# Substitutions in a minibinder against mycothiol acetyltransferase

The target was a protein from Pseudomonadota annotated as mycothiol acetyltransferase, possibly a single domain of it.

Target sequence: MQIRSAVASDADAVHRLLSANGWAHRIAGLEHLRQLISASQQAVIALADDGEIIGFARAISDGMSNGYLSMVVVAEPFRRQGIGQALVQHVLGSETDITWVLRAGRPGAAEFFAKLGFSPSSVAMERPRGQRLRIEV

The site joined the target's largely helical stretch from S19 to A28, a loop from R103 to P107, and the C-terminal tail. It was rich in arginine. An 88-residue minibinder faced it mainly through helices 3 and 4.

Starting binder sequence: SFMNLSADELFEDIERFIPSGESRERVRRALQDLSRLESPAFREYKEDIRDLLNARERMSPEEFQRYLEMIERDLIASAEYALRKAAQ

Predicted complex (target, then binder):
């Protein structure tokens, strides 16, 4: 198993991985995924020994103080083998001055990320997408 | 101030796209269970459903149904997981 930065030519295989694992509705097609990878300061893939793309993770980060980790996906046959942890560790790197934020609402996610040093935040706030501004009465 | 949909309101947004009454009832129950149990997954599926509905005009009816069915399966599995956790 090998981990490396995603490049544009990886997008087809990453798109198939994401679609098979419940993420396709957030990607408006292959070109949108290429743009998302390009806009991410880090996008990494996991490769099986035969070169098959079996995992993905990406982050937006200023490389200085803040990062947002998302789209950590491992192909189902390859789960529980430390691949998700390796992807996340590659994104986090050795830098200790960055606060990382993520969402861990799906089953098992909070437990997985807790092993990597994440914990619930008492101060983080989010503004959901798809919101129209309204005046509260 | 932000849209805070109940399980019933969220189900109403998608029920017309679910062709079988059996599937509709399973989805309704799963959303109600996730909401009642205050599962963090409920917020995730709220976003997934909104994303899918917003993307509907950019996809074929066949693609829309395929992605909806994937969300349905995941939603039902998550409700089952939340129920098992609550029973422990």
């Amino acid at each position: 198993m090998q981990i490396r930065s995603a490049v544009a030519s990886d997008a087809d295989a990453v798109h198939r991985l994401l679609s098979a694992n419940g993420w396709a509705h957030r990607i408006a097609g292959l070109e949108h995924l290429r743009q998302l990878i390009s806009a991410s300061q880090q996008a990494v893939i996991a490769l099986a020994d035969d070169g098959e793309i079996i995992g993905f993770a990406r982050a937006i980060s200023d490389g200085m103080s803040n990062g947002y980790l998302s789209m950590v996906v491992v192909a189902e046959p390859f789960r529980r083998q430390g691949i998700g942890q390796a992807l996340v560790q590659h994104v986090l790197g050795s830098e200790t001055d960055i606060t990382w934020v993520l969402r861990a609402g799906r089953p098992g996610a909070a437990e997985f990320f807790a092993k990597l040093g994440f914990s619930p935040s008492s101060v983080a706030m989010e503004r959901p997408r798809g919101q129209r501004l309204r005046i509260e009465v | 101030s932000f849209m805070n949909l109940s399980a019933d309101e969220l189900f109403e947004d998608i029920e017309r796209f679910i062709p079988s009454g059996e599937s509709r009832e399973r989805v309704r129950r799963a959303l109600q269970d996730l909401s009642r149990l205050e599962s963090p997954a409920f917020r995730e599926y709220k976003e997934d459903i909104r994303d899918l509905l917003n993307a509907r005009e950019r996809m074929s009816p066949e693609e829309f149904q395929r992605y909806l069915e994937m969300i349905e399966r995941d939603l039902i599995a998550s409700a089952e997981y939340a129920l098992r956790k609550a029973a422990q």

All structures were modelled, and every verdict on binding came from a computed assessment of the interface, not from an experiment.

## F2->Y, E15->K and Y81->E

Predicted binding was essentially unchanged by F2->Y, E15->K and Y81->E, which were not kept. Binder F2 had rested against target Q131 and Y81 against target P107, while E15 had no consistent partner. The variant could not be placed reliably, leaving its tolerance unexplained.

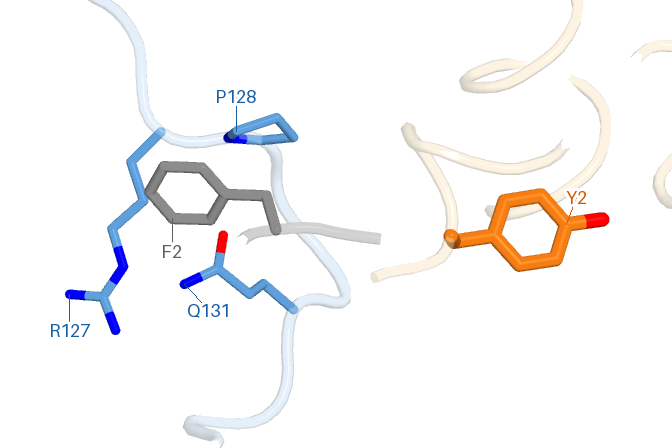
F2->Y overlaid on the earlier pose near target R127, P128 and Q131, with the old side chain gray, the new one orange and target residues blue. The close-ups each come from a single predicted structure, whose polar contacts are dashed; the text follows the consensus of the predictions, so the two can differ.

## F2->Y, Y45->A and D48->E

The variant carrying F2->Y, Y45->A and D48->E ranked worse than the starting design. Binder D48 had hydrogen-bonded to target H25 and paired with R26 and R106, while Y45 grazed R106. A longer acid may have fitted poorly, but the pose was uncertain and no substitution was isolated.

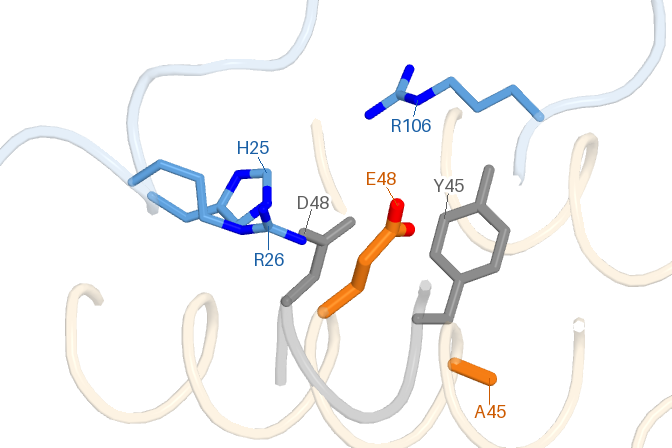
D48->E and Y45->A with target H25, R26 and R106.

## E47->Q

E47->Q was predicted to be damaging. In helix 3, binder E47 had formed salt bridges with target R26, R103 and R129. No dependable pose emerged, but an amide in place of the carboxylate would have forfeited that charge attraction.

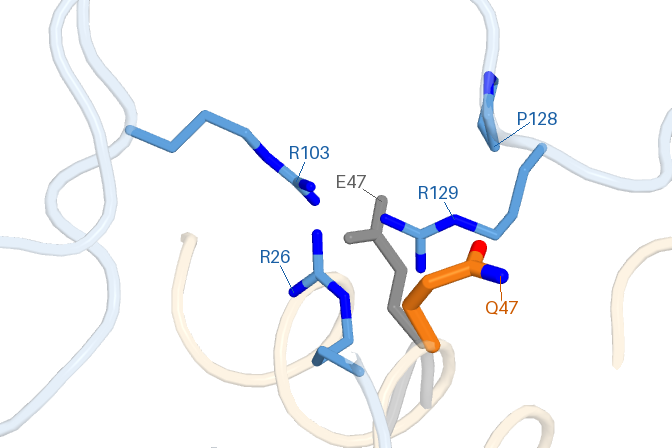
E47->Q with target R26, R103, P128 and R129.

## R50->E

R50->E was predicted to be tolerated, without a gain, and was set aside. Binder R50 had only brushed target R129 and G130. The glutamate lay against target R132 and paired with R129, but binder E47 lost its own salt bridge to R129, so the exchange may have cancelled out.

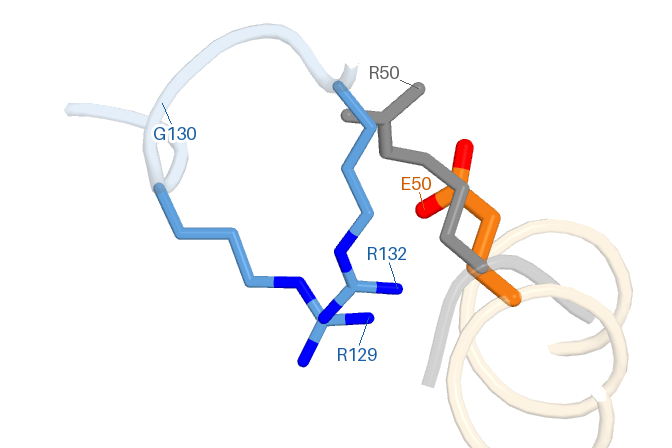
R50->E with target R129, G130 and R132.

## E44->Y and D74->H

Together, E44->Y and D74->H scored above the start and became the best design so far. Binder Y44 gave up the glutamate's salt bridge to target R103, but lay against R103, G105 and R106 and hydrogen-bonded to R26 and R106. In helix 4, H74 reached target R106 and P107, where the aspartate had found no lasting partner. Rings can cover the flat faces of arginine and proline, which may explain the pair's advantage.

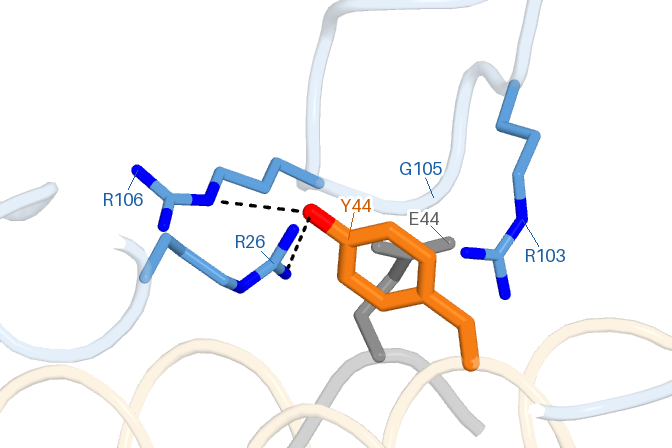
E44->Y with target R26, R103, G105 and R106.

## D51->R, L52->Q and A77->V

Predicted binding was greatly reduced by D51->R, L52->Q and A77->V. Binder D51 had formed salt bridges with target R26 and R129, L52 had touched target H25, and A77 had met P107. Placing arginine among arginines plausibly caused repulsion, although the unresolved pose and the accompanying substitutions left the cause open.

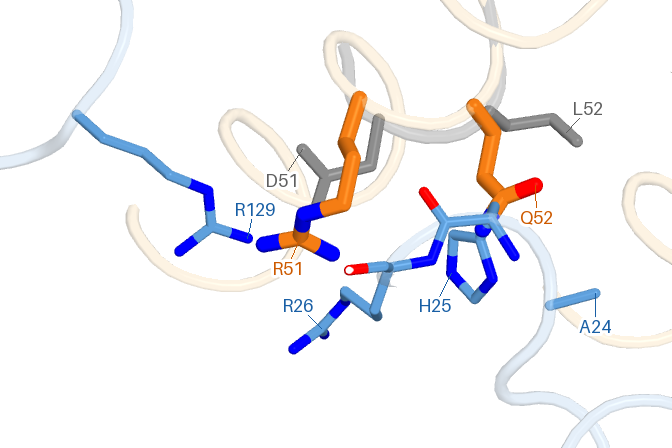
D51->R and L52->Q overlaid on the earlier pose near target A24, H25, R26 and R129.

## R50->E alongside Y44 and H74

In this background, R50->E ranked better and was carried forward. Binder R50 had hydrogen-bonded to the backbone of target G130. E50 instead took over the salt bridge to target R129 from binder E47. An acid suited this basic patch, but much the same exchange had earlier brought no gain, and the contacts did not explain the difference.

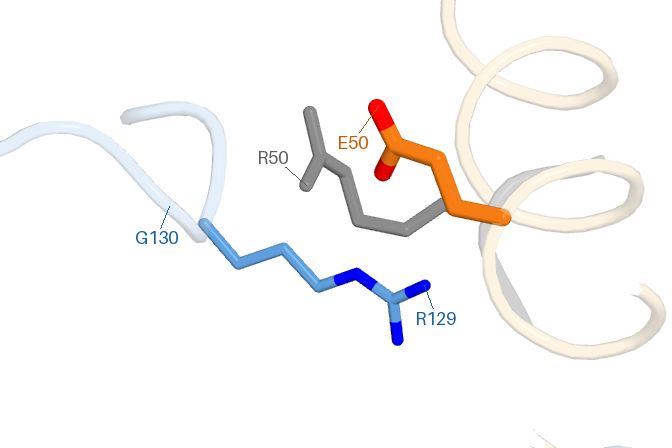
R50->E with target R129 and G130.

## D48->Q, R58->Y and H74->I

The combination of D48->Q, R58->Y and H74->I scored far below the best design so far and gave no trustworthy pose. Binder D48 had engaged target H25 and R26, R58 had hydrogen-bonded to the backbone of target I27, and H74 had covered R106 and P107. Losing the acid, the long donor or the ring could each have mattered.

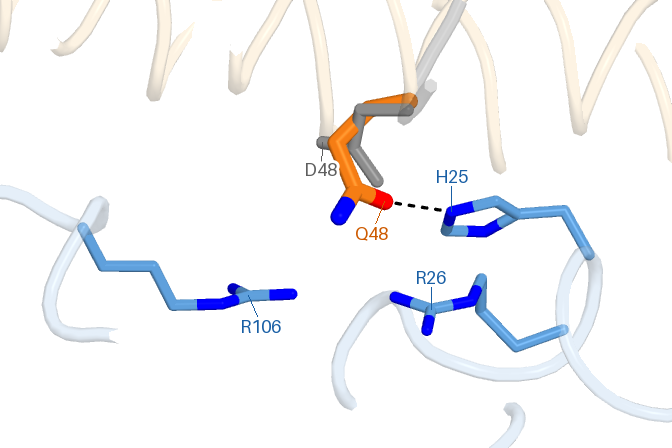
D48->Q with target H25, R26 and R106.

## E47->Q alongside E50

E47->Q again reduced predicted binding. The binder's glutamine stayed against target R129 but lacked the salt bridge to R103, and binder E50 also lost its pairing with R129. Nothing in this background appeared to make up for the missing charge.

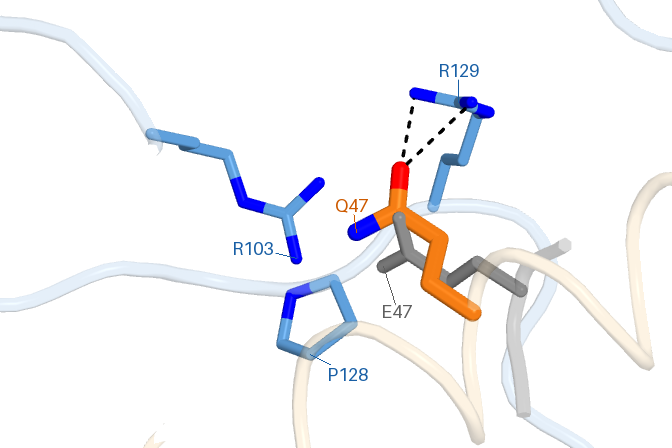
E47->Q with target R103, P128 and R129.

## Y67->E and L75->F

Y67->E with L75->F was predicted to be severely damaging. Binder Y67 had spread over target G22 to H25, hydrogen-bonding to the backbone there. The glutamate made hydrogen bonds of its own but no longer lay against W23 or H25. Lost aromatic coverage was a plausible cause, though F75, which like the leucine had no regular target contact, might have disturbed the binder's fold.

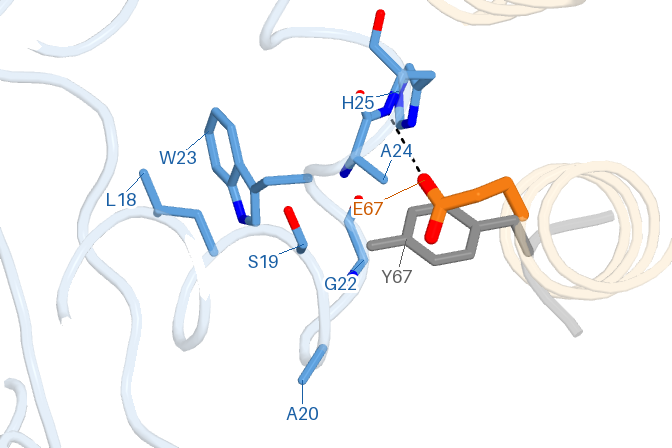
Y67->E with target S19, G22, W23, A24 and H25.

## S78->Q

S78->Q improved predicted binding and was retained. In helix 4, the binder's short serine had scarcely reached target G105 and P107. Glutamine hydrogen-bonded to the G105 backbone and lay along P107, while binder Y45 also settled against G105. The extra length probably allowed the amide to bridge a gap to this loop.

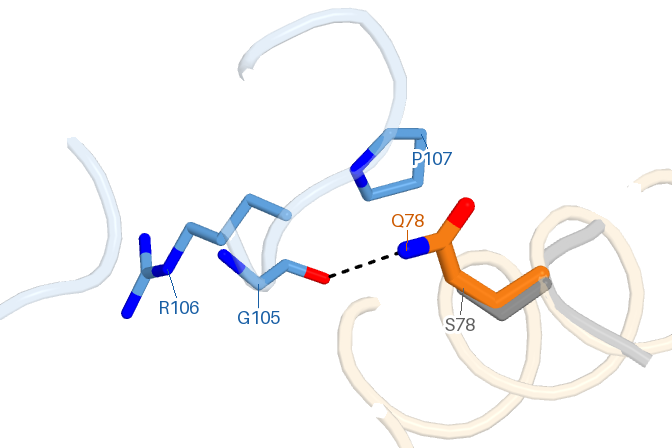
S78->Q with target G105, R106 and P107.

## F2->L

F2->L left predicted binding about the same and was not adopted. In this design, neither side chain at the binder's N-terminus stayed in contact with the target, consistent with the neutral result.

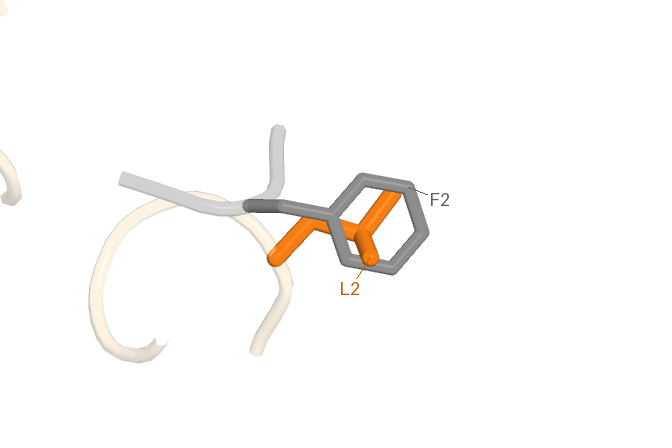
F2->L, with no target residue close enough to be drawn.

## L52->R

On its own, L52->R ranked far worse. Binder L52 had provided a nonpolar surface for target H25. The variant's placement was uncertain, but arginine would have replaced that surface with a positive charge, perhaps repelled by nearby target R26.

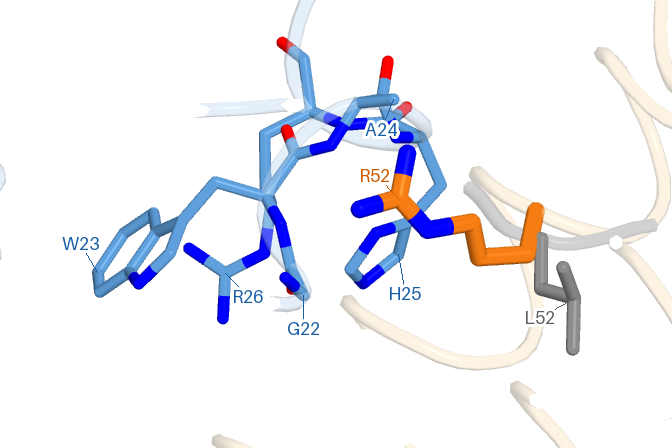
L52->R overlaid on the earlier pose near target W23, A24, H25 and R26.

## E47->Q, L52->F and E63->D

The set of E47->Q, L52->F and E63->D was predicted to be advantageous and became the best design so far. Binder Q47 again lost the salt bridge to target R103. F52 kept the contact with target H25, now through an aromatic ring, and D63 sat against A24, which the glutamate had only skimmed. Binder R58 and R66 gained hydrogen bonds to the target backbone at H25 and S19, respectively.

Since E47->Q alone had twice ranked worse, a closer fit around A24 and H25 may have outweighed its cost. Neither F52 nor D63 was tested separately.

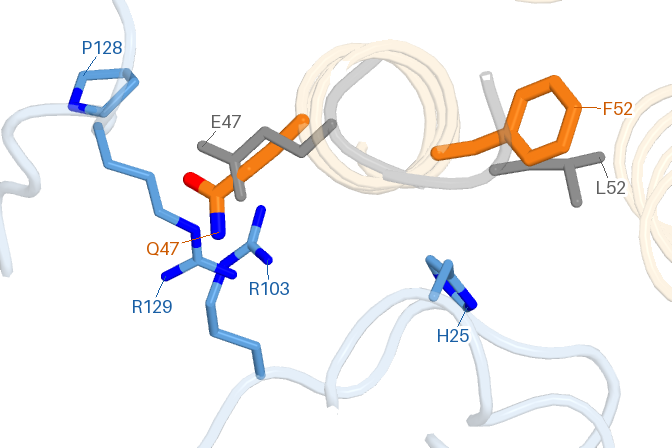
E47->Q and L52->F with target H25, R103, P128 and R129.

## N4->W

N4->W scored level with the best design so far and was not kept. Binder N4 had just grazed target V137. Tryptophan lay against target Q131 and L133, and binder S1 and F2 also engaged the tail. These added contacts brought no evident benefit, perhaps because they joined flexible chain ends.

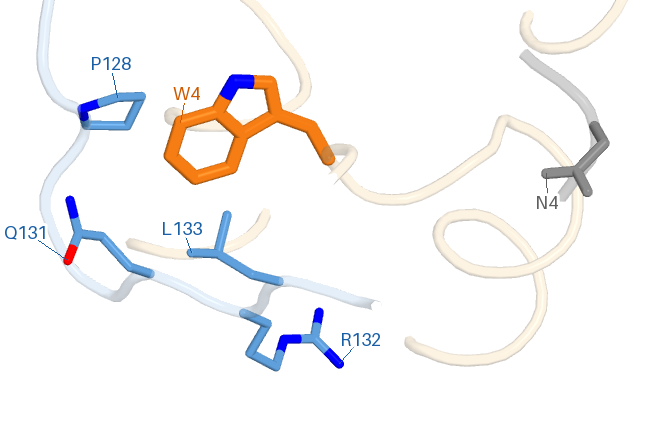
N4->W near target P128, Q131, R132 and L133, with the old binder overlaid on the new pose.

## E50->D and R66->Q

Predicted binding fell sharply with E50->D and R66->Q. Binder E50 by now only brushed target G130 and R132, whereas R66 hydrogen-bonded to the target's S19 backbone and touched A20. Both replacements were shorter, so lost reach was a possible cause, but the variant had no reliable pose in which to check this.

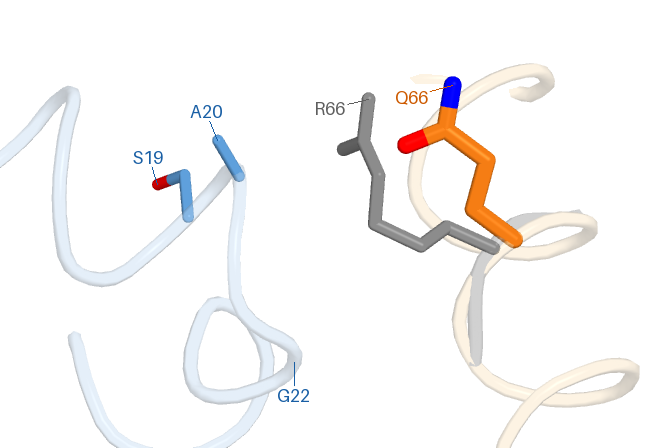
R66->Q overlaid on the earlier pose near target S19, A20 and G22.

## M59->F, D63->A and A77->S

The variant with M59->F, D63->A and A77->S ranked much worse. Binder F59 extended the methionine's contact with target H25 to A24, A63 no longer held A24, and S77 stayed beside P107. Binder R66 also let go of target S19 and A20, and M70 of R106. Helix 4 may have been seated less well, though no single substitution could be blamed.

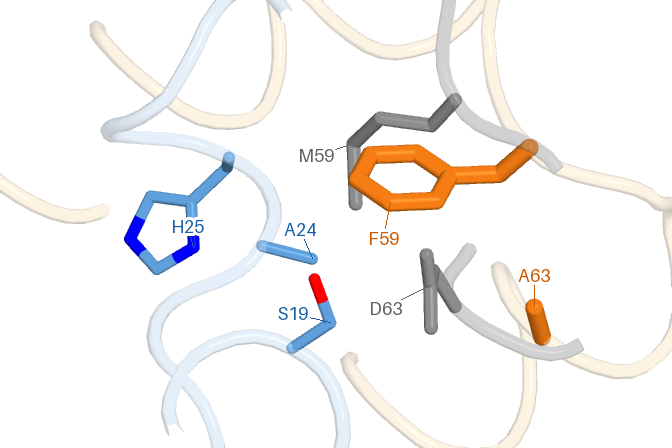
M59->F and D63->A with target S19, A24 and H25.

## Y45->H

Y45->H was predicted to be strongly damaging. Binder Y45 had rested against target R106, and the variant could not be positioned with confidence. The smaller, more polar imidazole may have been a poorer partner for arginine, or may have supported the binder's own helices less well.

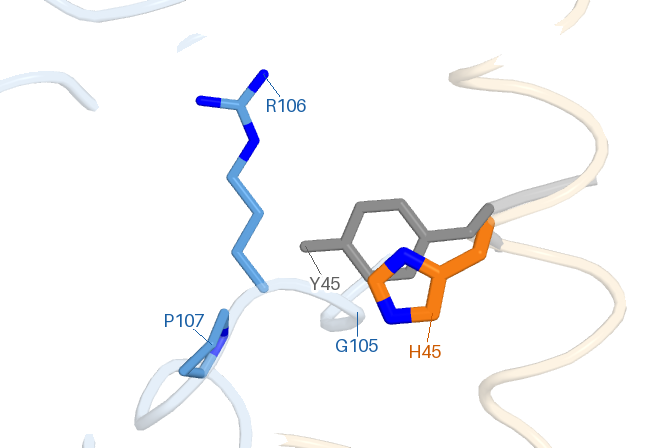
Y45->H overlaid on the earlier pose near target G105, R106 and P107.

## What the target asked of a binder

The best design overall carried E44->Y, E47->Q, R50->E, L52->F, E63->D, H74 in place of aspartate, and S78->Q. It ranked far better than the start, and its interface was predicted with confidence.

Final binder sequence: SFMNLSADELFEDIERFIPSGESRERVRRALQDLSRLESPAFRYYKQDIEDFLNARERMSPEDFQRYLEMIERHLIAQAEYALRKAAQ

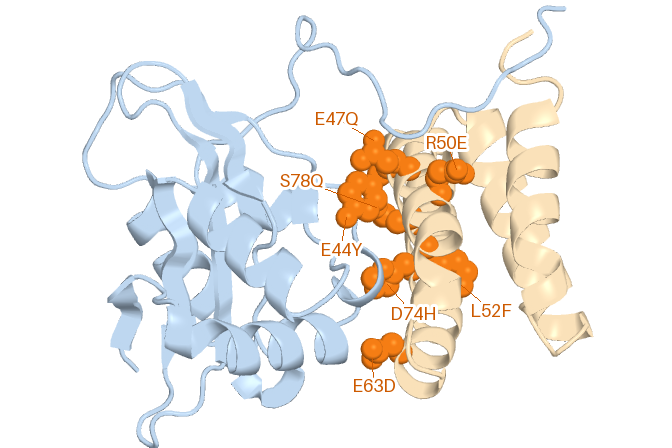
The final complex, with the target pale blue, the binder pale orange and side chains that differ from the start as orange spheres.

Along the target's R103 to P107 loop, the predictions favored rings at binder positions 44 and 74, introduced as a pair, together with tyrosine at 45 and glutamine at 78 to reach the backbone. Around target A24 and H25, they favored nonpolar or aromatic cover from binder F52, M59 and Y67, flanked by D63 and by R58 and R66 as donors to the target backbone. Facing target H25, R26 and R129, the preferred designs kept binder D48 and D51 and had gained E50. Much of this evidence came from combined substitutions.

The clearest things to avoid, according to the predictions, were arginine at binder position 52, histidine at 45, and neutralizing E47 without other changes. Variants that altered D48, D51, R66 or Y67 also ranked worse, while substitutions near the binder's N-terminus offered no predicted gain.